Q: What is the target, and where does the binder sit?

A: It is ribosome hibernation promoting factor from Planctomycetota. An antibody Fv is modelled against a site formed mainly by two helices rich in charged residues.

Q: Here is the target sequence: MEVTVSGKHIEVTEAIREYASEKAKRAARYFNGVTSMDVIIDKTDSHTYGCELIAHINGHDNFVATGAHDDLYACIDETSSKIERQIHDHKEKIKNHKHH

And here is the starting Fv: VH: EVQLVESGGGLVQPGGSLRLSCSASGFTFSENMMHWVRQVPGKGLVWISFTLAGGSYSAYADSVRGRFIISRDNAKNTLYLEMNNLRGEDTAVYYCARDEDGPFDWGQGTLVTVSS VL: DIQLTQSPDSLAVSLGERATINCKSSQSLDGGSDGLSKLNWYQQRPGQPPRLLIHWASKRASGVPDRFSGSGFGTDFTLTITSLQAEDVAIYYCQQILFSPATFGQGTKLEIK

A model of the two together, with the target as the first chain:
């Protein structure tokens, strides 16, 4: 699975890239249907970071999660957990339809 | 079998330094996030540091920030903790831990005693 | 940092009886959604490193007996041990892994009454 990390109003350092990539990979770990993940980091003002994760699913609409936090790494943590939940719920929905 | 073996603990005076090592085997070390966790004898577990698989990002508990340096050598499958300006409050068993997507695999620990 | 507060700090339970240990988080561990709480439970026997019992609040780790179970979501979590055995004498810790740094509860000491 490919992970792309980009920034708005913030430089994406190697530390940010590696951390965001780790969290994105963990979020998609349990579902092989995720083909790629985009992580978009933003500093929206002097005290607030924004994070958007976009999961690309082969043959399905993308999943999108957003978050805001005064700490960048916490922002990534919270947003990755949100996208992980969407991926998990999608996997469970597929599994349930196969058993009806 | 996952194995983590800590070494380098011992007795050191306040203000002194120690370097801990953790040898890893039974998994692909270079693909795993690694942690140090300490435990004061008779007390609870306290997380102190992690480093990502590539080593480009490391984080520290406030209690050790600026005094402890985590590092890794992926060619030698070894995790390190350089401990400087040691204090009595740093006396603990130090555990090396592999982060297995949240749950930890633990070493046996190495004791560091900081005493006059 | 997220604080985890366990209760009780210690308990004594007769063999074969039920033990209940609670963990309360200063923030929700669900990552903004129900059903995937980032909360682990560990057992630490005297002189040993911690052993994983439960992950994601309720998922039993491989090789852990059925008498161990976890439940809860959001900020309130419970570890339950039924049919307590002598080998269950240990300190039990909860751990959150939602936000870095990962943090632990203060521990609950379980003894045989």
């Amino acid at each position: 699975m490919e992970v792309t990390v980009s920034g708005k109003h913030i430089e994406v350092t190697e530390a940010i890239r590696e951390y965001a990539s780790e969290k994105a990979k963990r979020a998609a770990r349990y579902f092989n249907g995720v083909t790629s993940m985009d992580v978009i980091i933003d500093k929206t003002d002097s005290h607030t970071y924004g994070c958007e994760l976009i999961a690309h699913i082969n043959g399905h609409d993308n999943f999108v999660a957003t978050g805001a936090h005064d700490d960048l790494y916490a922002c990534i943590d919270e947003t990755s957990s949100k996208i992980e939940r969407q991926i998990h719920d999608h996997k469970e929905k597929i599994k349930n339809h196969k058993h009806h | 079998e996952v194995q983590l073996v800590e070494s380098g603990g011992g007795l050191v005076q306040p203000g002194g330094s120690l370097r801990l090592s953790c040898s890893a085997s039974g998994f692909t070390f270079s693909e795993n996030m690694m942690h140090w966790v300490r435990q004061v004898p008779g007390k609870g577990l306290v997380w102190i540091s992690f480093t990502l698989a590539g080593g480009s990002y490391s984080a520290y508990a406030d209690s050790v920030r600026g005094r402890f340096i985590i590092s890794r050598d992926n060619a030698k499958n070894t995790l390190y903790l350089e401990m400087n300006n040691l204090r009595g409050e740093d006396t603990a068993v130090y555990y090396c831990a592999r982060d297995e997507d949240g749950p930890f695999d633990w070493g046996q620990g190495t004791l560091v005693t900081v005493s006059s | 940092d997220i604080q985890l507060t366990q209760s009780p700090d210690s308990l004594a339970v007769s063999l074969g009886e039920r033990a209940t240990i609670n963990c309360k988080s200063s923030q929700s561990l669900d990552g903004g959604s129900d059903g995937l709480s980032k909360l682990n439970w560990y057992q630490q026997r005297p002189g040993q490193p911690p052993r994983l019992l439960i992950h994601w609040a309720s998922k039993r780790a491989s090789g852990v007996p059925d008498r161990f179970s976890g439940s809860g979501f959001g900020t309130d979590f419970t570890l339950t041990i039924t049919s307590l055995q002598a080998e269950d004498v240990a300190i039990y810790y909860c751990q959150q892994i939602l936000f870095s740094p990962a943090t632990f509860g203060q521990g609950t000491k379980l003894e045989i009454k």

How should I read the results?

A: The structures and binding effects may look convincing, but all are computed, not measured. HC and LC mark the binder's heavy and light chains, and unprefixed residues are the target's. Numbering is sequential along each chain. Each round alters the template, the best design so far.

Q: Round one is HC D99G, in CDR-H3. The aspartate forms a salt bridge with R26. What happens?

A: Predicted affinity is far lower, and the template stays. No reliable pose emerges, but glycine cannot pair with R26, which suggests the charge pair is an anchor.

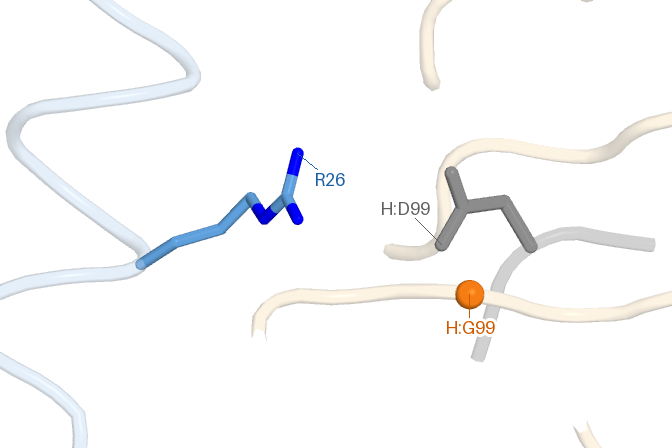
HC D99G beside R26, with the old side chain gray, the new one orange and target residues blue. Only one of the repeated predictions is pictured each time, with dashes for its possible hydrogen bonds; the text goes by what most predictions agree on, which may be fewer bonds.

Q: What about HC G54A in CDR-H2, where the backbone hydrogen-bonds to E18?

A: Predicted affinity is about the same, so the swap is dropped. The bond survives, presumably because it needs no particular side chain.

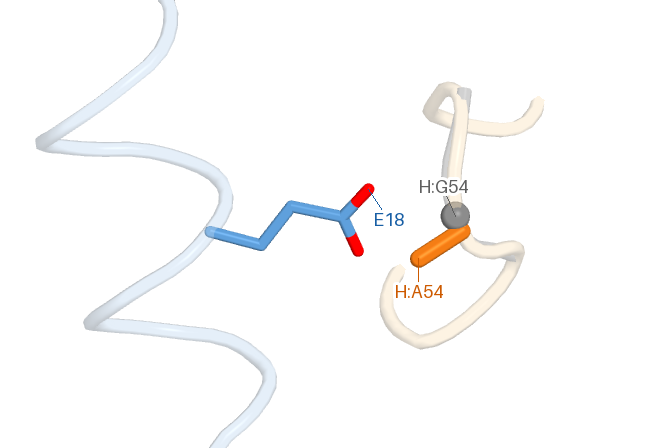
HC G54A with target E18.

Q: Its neighbour HC A53 only grazes E18. What does HC A53S do?

A: This is expected to be a stronger binder and becomes the template. Serine hydrogen-bonds to E22 through both backbone and side chain. Giving that carboxylate a hydroxyl partner probably outweighs the loss of nearby backbone bonds to E18.

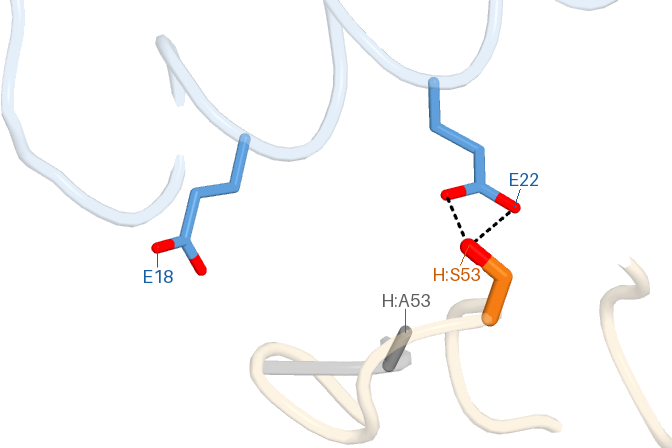
HC A53S with target E18 and E22.

Q: In CDR-L1, LC K38 forms a salt bridge with E84. How does LC K38R fare?

A: Predicted affinity is much lower, so lysine stays. Arginine keeps the bridge, and the contacts do not explain the drop.

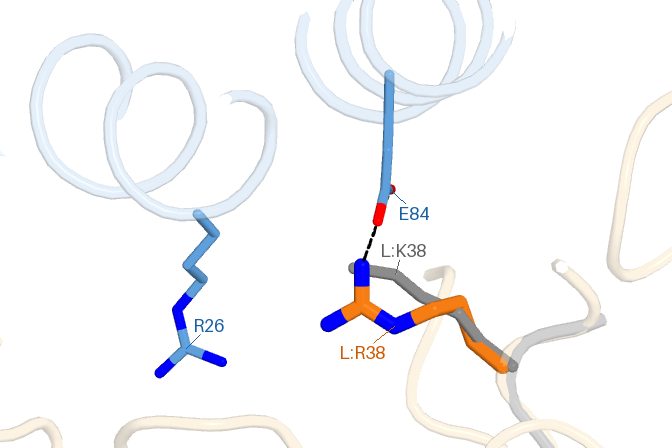
LC K38R with R26 and E84, the old binder overlaid on the new pose.

Q: HC M33, in CDR-H1, rests against E22. And with HC M33W?

A: Predicted affinity hardly moves, and the template is unchanged. Tryptophan hydrogen-bonds to E22 and also lies against K23 and R26. HC S56 loses its side-chain bond to E18, so gains and losses may cancel.

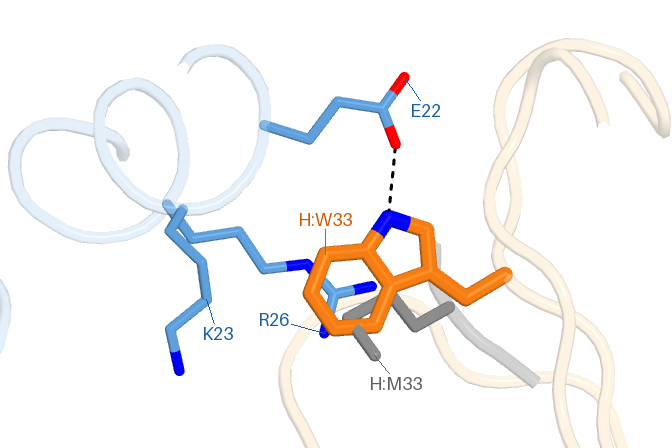
HC M33W with target E22, K23 and R26.

Q: Next come HC Y57R, LC D30G and LC G31A together. The CDR-H2 tyrosine touches A15 and Y19. In CDR-L1, the aspartate has no steady partner, while the glycine backbone bonds to S81 and K82. The result?

A: A far weaker binder is expected, and none is kept. Arginine touches A15 and Y73 but not Y19, and both LC positions merely brush R85. Losing the aromatic packing or the backbone bonds could be responsible.

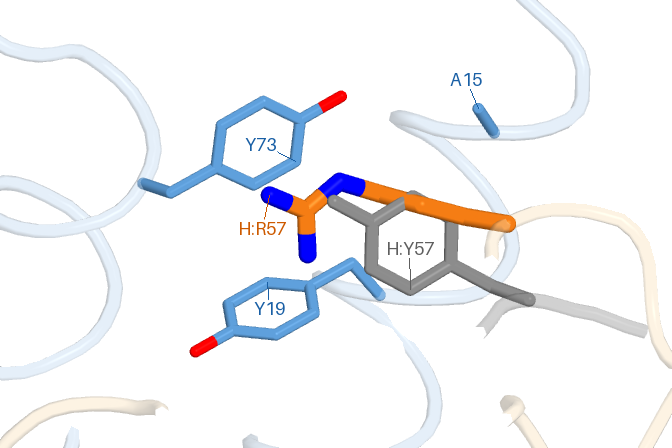
HC Y57R with target A15, Y19 and Y73.

Q: HC L52, in CDR-H2, lies against E18, Y19 and E22. Does HC L52I matter?

A: Predicted affinity is similar, so leucine remains. Isoleucine meets the same residues, as seems reasonable for an equally sized hydrophobic side chain.

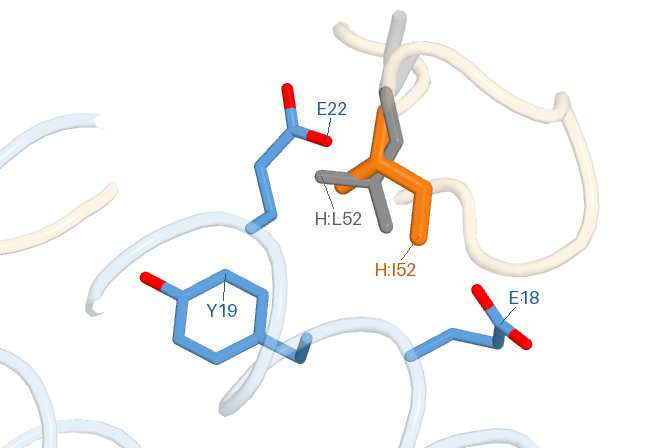
HC L52I with target E18, Y19 and E22.

Q: What about HC M33L, HC S56D and LC D30E? The methionine touches E22, the CDR-H2 serine hydrogen-bonds to E18, and the aspartate has no lasting contact.

A: Predicted affinity is far lower, and all are discarded. The pose is too uncertain to read. A new carboxylate beside E18 might be repelled, but no swap is tested alone.

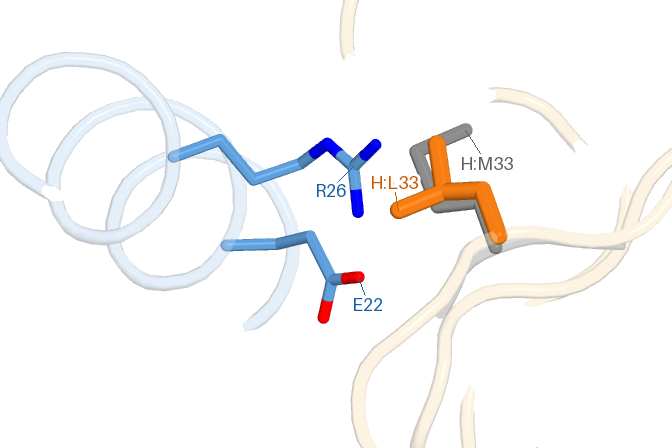
HC M33L with E22 and R26, the variant overlaid on the earlier design's pose.

Q: Back at the leucine touching E18, Y19 and E22, what does HC L52S do?

A: It leaves predicted affinity roughly level and is not adopted. Serine gives up Y19 and E22 but hydrogen-bonds to E18, as do nearby backbone groups. Polar bonds may make up for the lost packing.

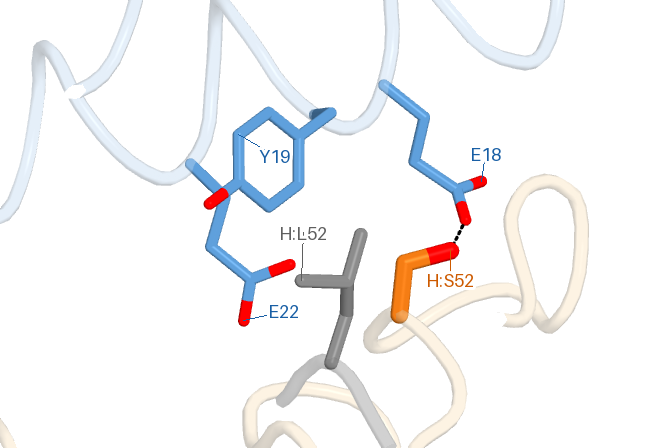
HC L52S with target E18, Y19 and E22.

Q: In CDR-L3, LC S100 hydrogen-bonds to Y19 and, through its backbone, to D77. How about LC S100I?

A: It is expected to bind about equally well, so the template holds. The backbone bond persists, and packing against Y19 apparently substitutes for the hydroxyl's bond.

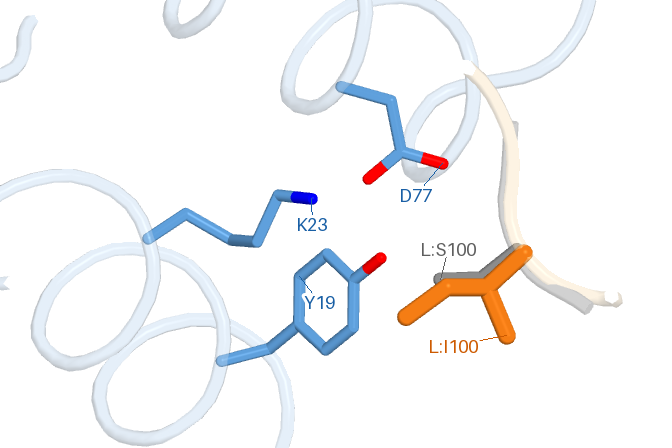
LC S100I with target Y19, K23 and D77.

Q: Now HC M33W joins HC F104D and LC D34E. The methionine touches E22, and the CDR-H3 phenylalanine has no stable target contact. The CDR-L1 aspartate pairs with R85 but sits near the like-charged D89. What follows?

A: Predicted affinity is higher, and all three enter the template. Tryptophan hydrogen-bonds to E22 and leans on E22 and R26, while neither new acid holds a target contact. HC M33W alone made little difference, so the other swaps probably contribute, separately or in combination with it. The contacts do not show how.

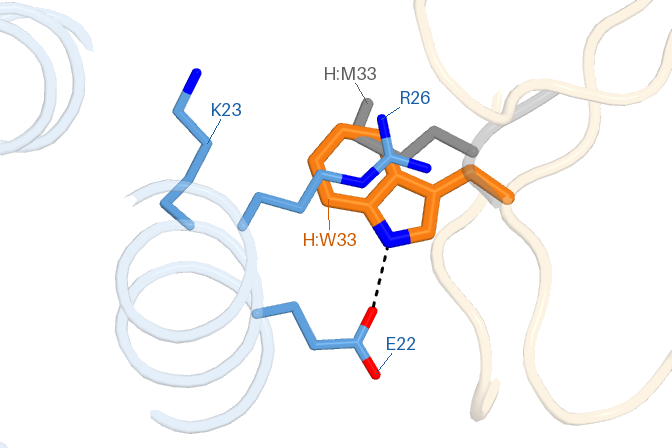
HC M33W with target E22, K23 and R26.

Q: What of HC S53G, LC L36G and LC S37N? The HC serine bonds to E22. In CDR-L1, the leucine lies along E84, R85 and H88, and the serine has no regular partner.

A: This is expected to be a weaker binder and is set aside. HC G53 only grazes E18, and the new LC residues skim R85. Lost hydrogen bonds, lost packing or both are likely causes, despite a new bridge from LC D30 to R85.

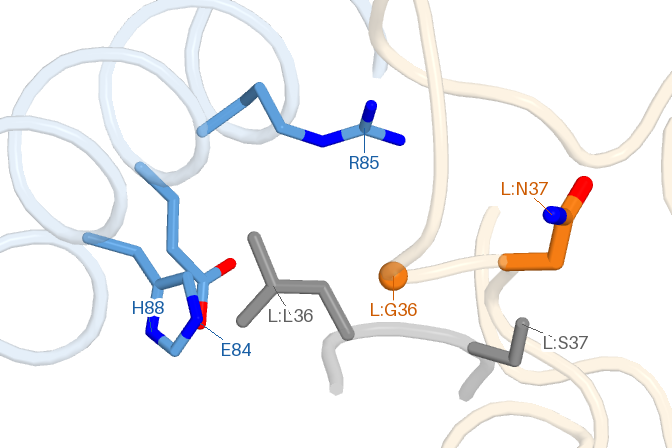
LC L36G and LC S37N with target E84, R85 and H88.

Q: LC G32, in CDR-L1, just reaches R85. And LC G32A?

A: Predicted affinity is essentially unchanged, so glycine stays. The methyl group settles against R85, perhaps too small a contact to matter.

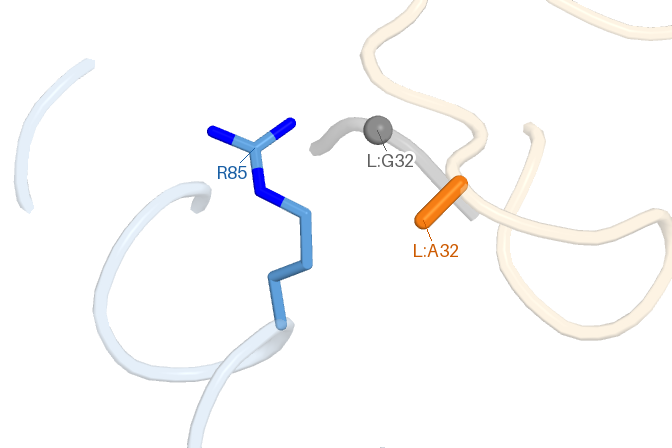
LC G32A with target R85.

Q: How does HC L52K do, replacing the leucine against E18, Y19 and E22?

A: It is expected to be a much weaker binder and is rejected. Lysine touches the same residues but forms no salt bridge with either glutamate. Since isoleucine and serine are tolerated on the earlier template, the cost may come from partly burying an unpaired charge.

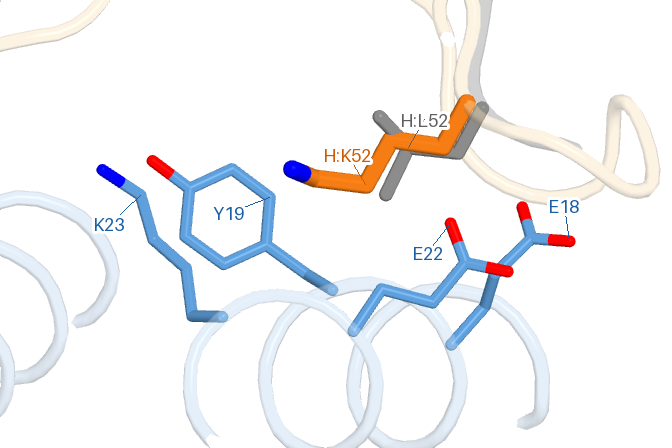
HC L52K with target E18, Y19, E22 and K23.

Q: LC L36 still contacts E84, R85 and H88. What does LC L36I bring?

A: Predicted affinity is higher, making this the template. Isoleucine keeps E84 and R85, leaves H88 and gains backbone hydrogen bonds to S81. Its branching near the backbone may favor a loop shape that fits the helix.

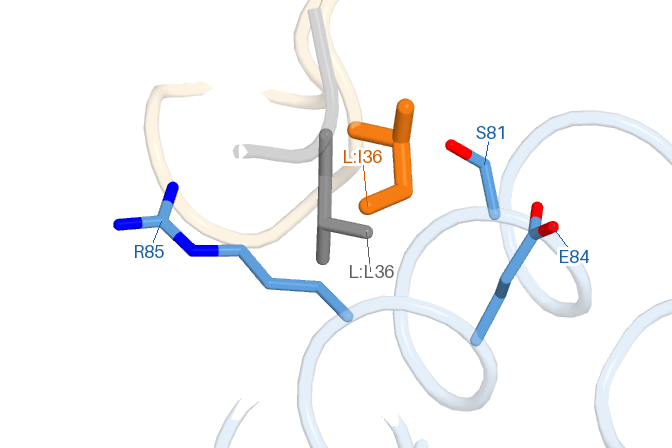
LC L36I with S81, E84 and R85, the old binder overlaid on the new pose.

Q: And LC E34D, LC K38D and LC F99Y? The glutamate now pairs with K82, the lysine pairs with E84, and the CDR-L3 phenylalanine covers A74, D77 and E78.

A: Predicted affinity is far lower, so the template stands. Tyrosine keeps the packing and adds a hydrogen bond to E78, but both salt bridges vanish and LC D34 sits near D89. The charge changes are plausible causes, though neither is isolated.

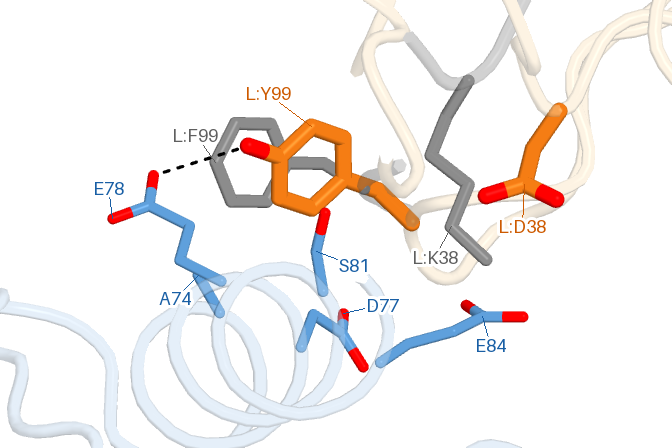
LC F99Y and LC K38D with target A74, D77, E78, S81 and E84.

Q: Which design is best overall?

A: The one carrying HC M33W, HC A53S, HC F104D, LC D34E and LC L36I. It is expected to be a far stronger binder than the start, and its interface is modelled with confidence.

Its sequence is: VH: EVQLVESGGGLVQPGGSLRLSCSASGFTFSENWMHWVRQVPGKGLVWISFTLSGGSYSAYADSVRGRFIISRDNAKNTLYLEMNNLRGEDTAVYYCARDEDGPDDWGQGTLVTVSS VL: DIQLTQSPDSLAVSLGERATINCKSSQSLDGGSEGISKLNWYQQRPGQPPRLLIHWASKRASGVPDRFSGSGFGTDFTLTITSLQAEDVAIYYCQQILFSPATFGQGTKLEIK

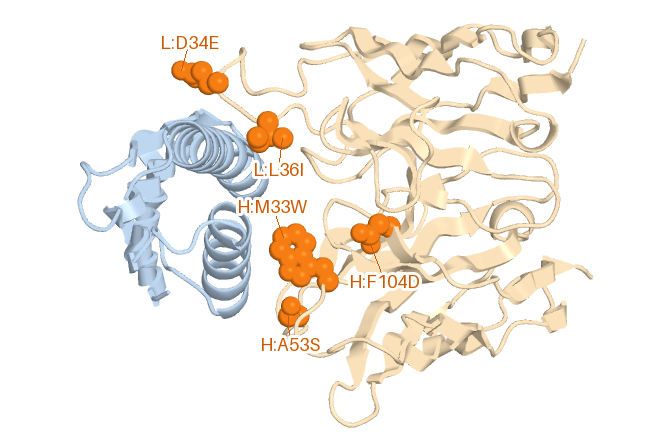
The whole final complex, with the target pale blue, the binder pale orange and side chains that differ from the start as orange spheres.

Q: So what does this target want from a binder?

A: Along one helix, the predictions favor a small hydrogen-bond donor at HC 53 for E22 and aspartate at HC 99 for R26. HC D101 pairs with R29, and HC Y57 packs against Y19. Tryptophan fits at HC 33, though it brings no clear gain alone, and HC 52 accepts uncharged leucine, isoleucine or serine.

Along the other helix, they favor isoleucine at LC 36 against E84 and R85, and specifically lysine at LC 38 for E84. LC E34 pairs with K82, and the ring of LC F99 covers A74, D77 and E78.

They argue against glycine at HC 99, lysine at HC 52 and arginine at LC 38. Less certainly, since these swaps come in groups, they disfavor acids at HC 56 and LC 38, arginine at HC 57, and trimming HC 53 or LC 36 to glycine.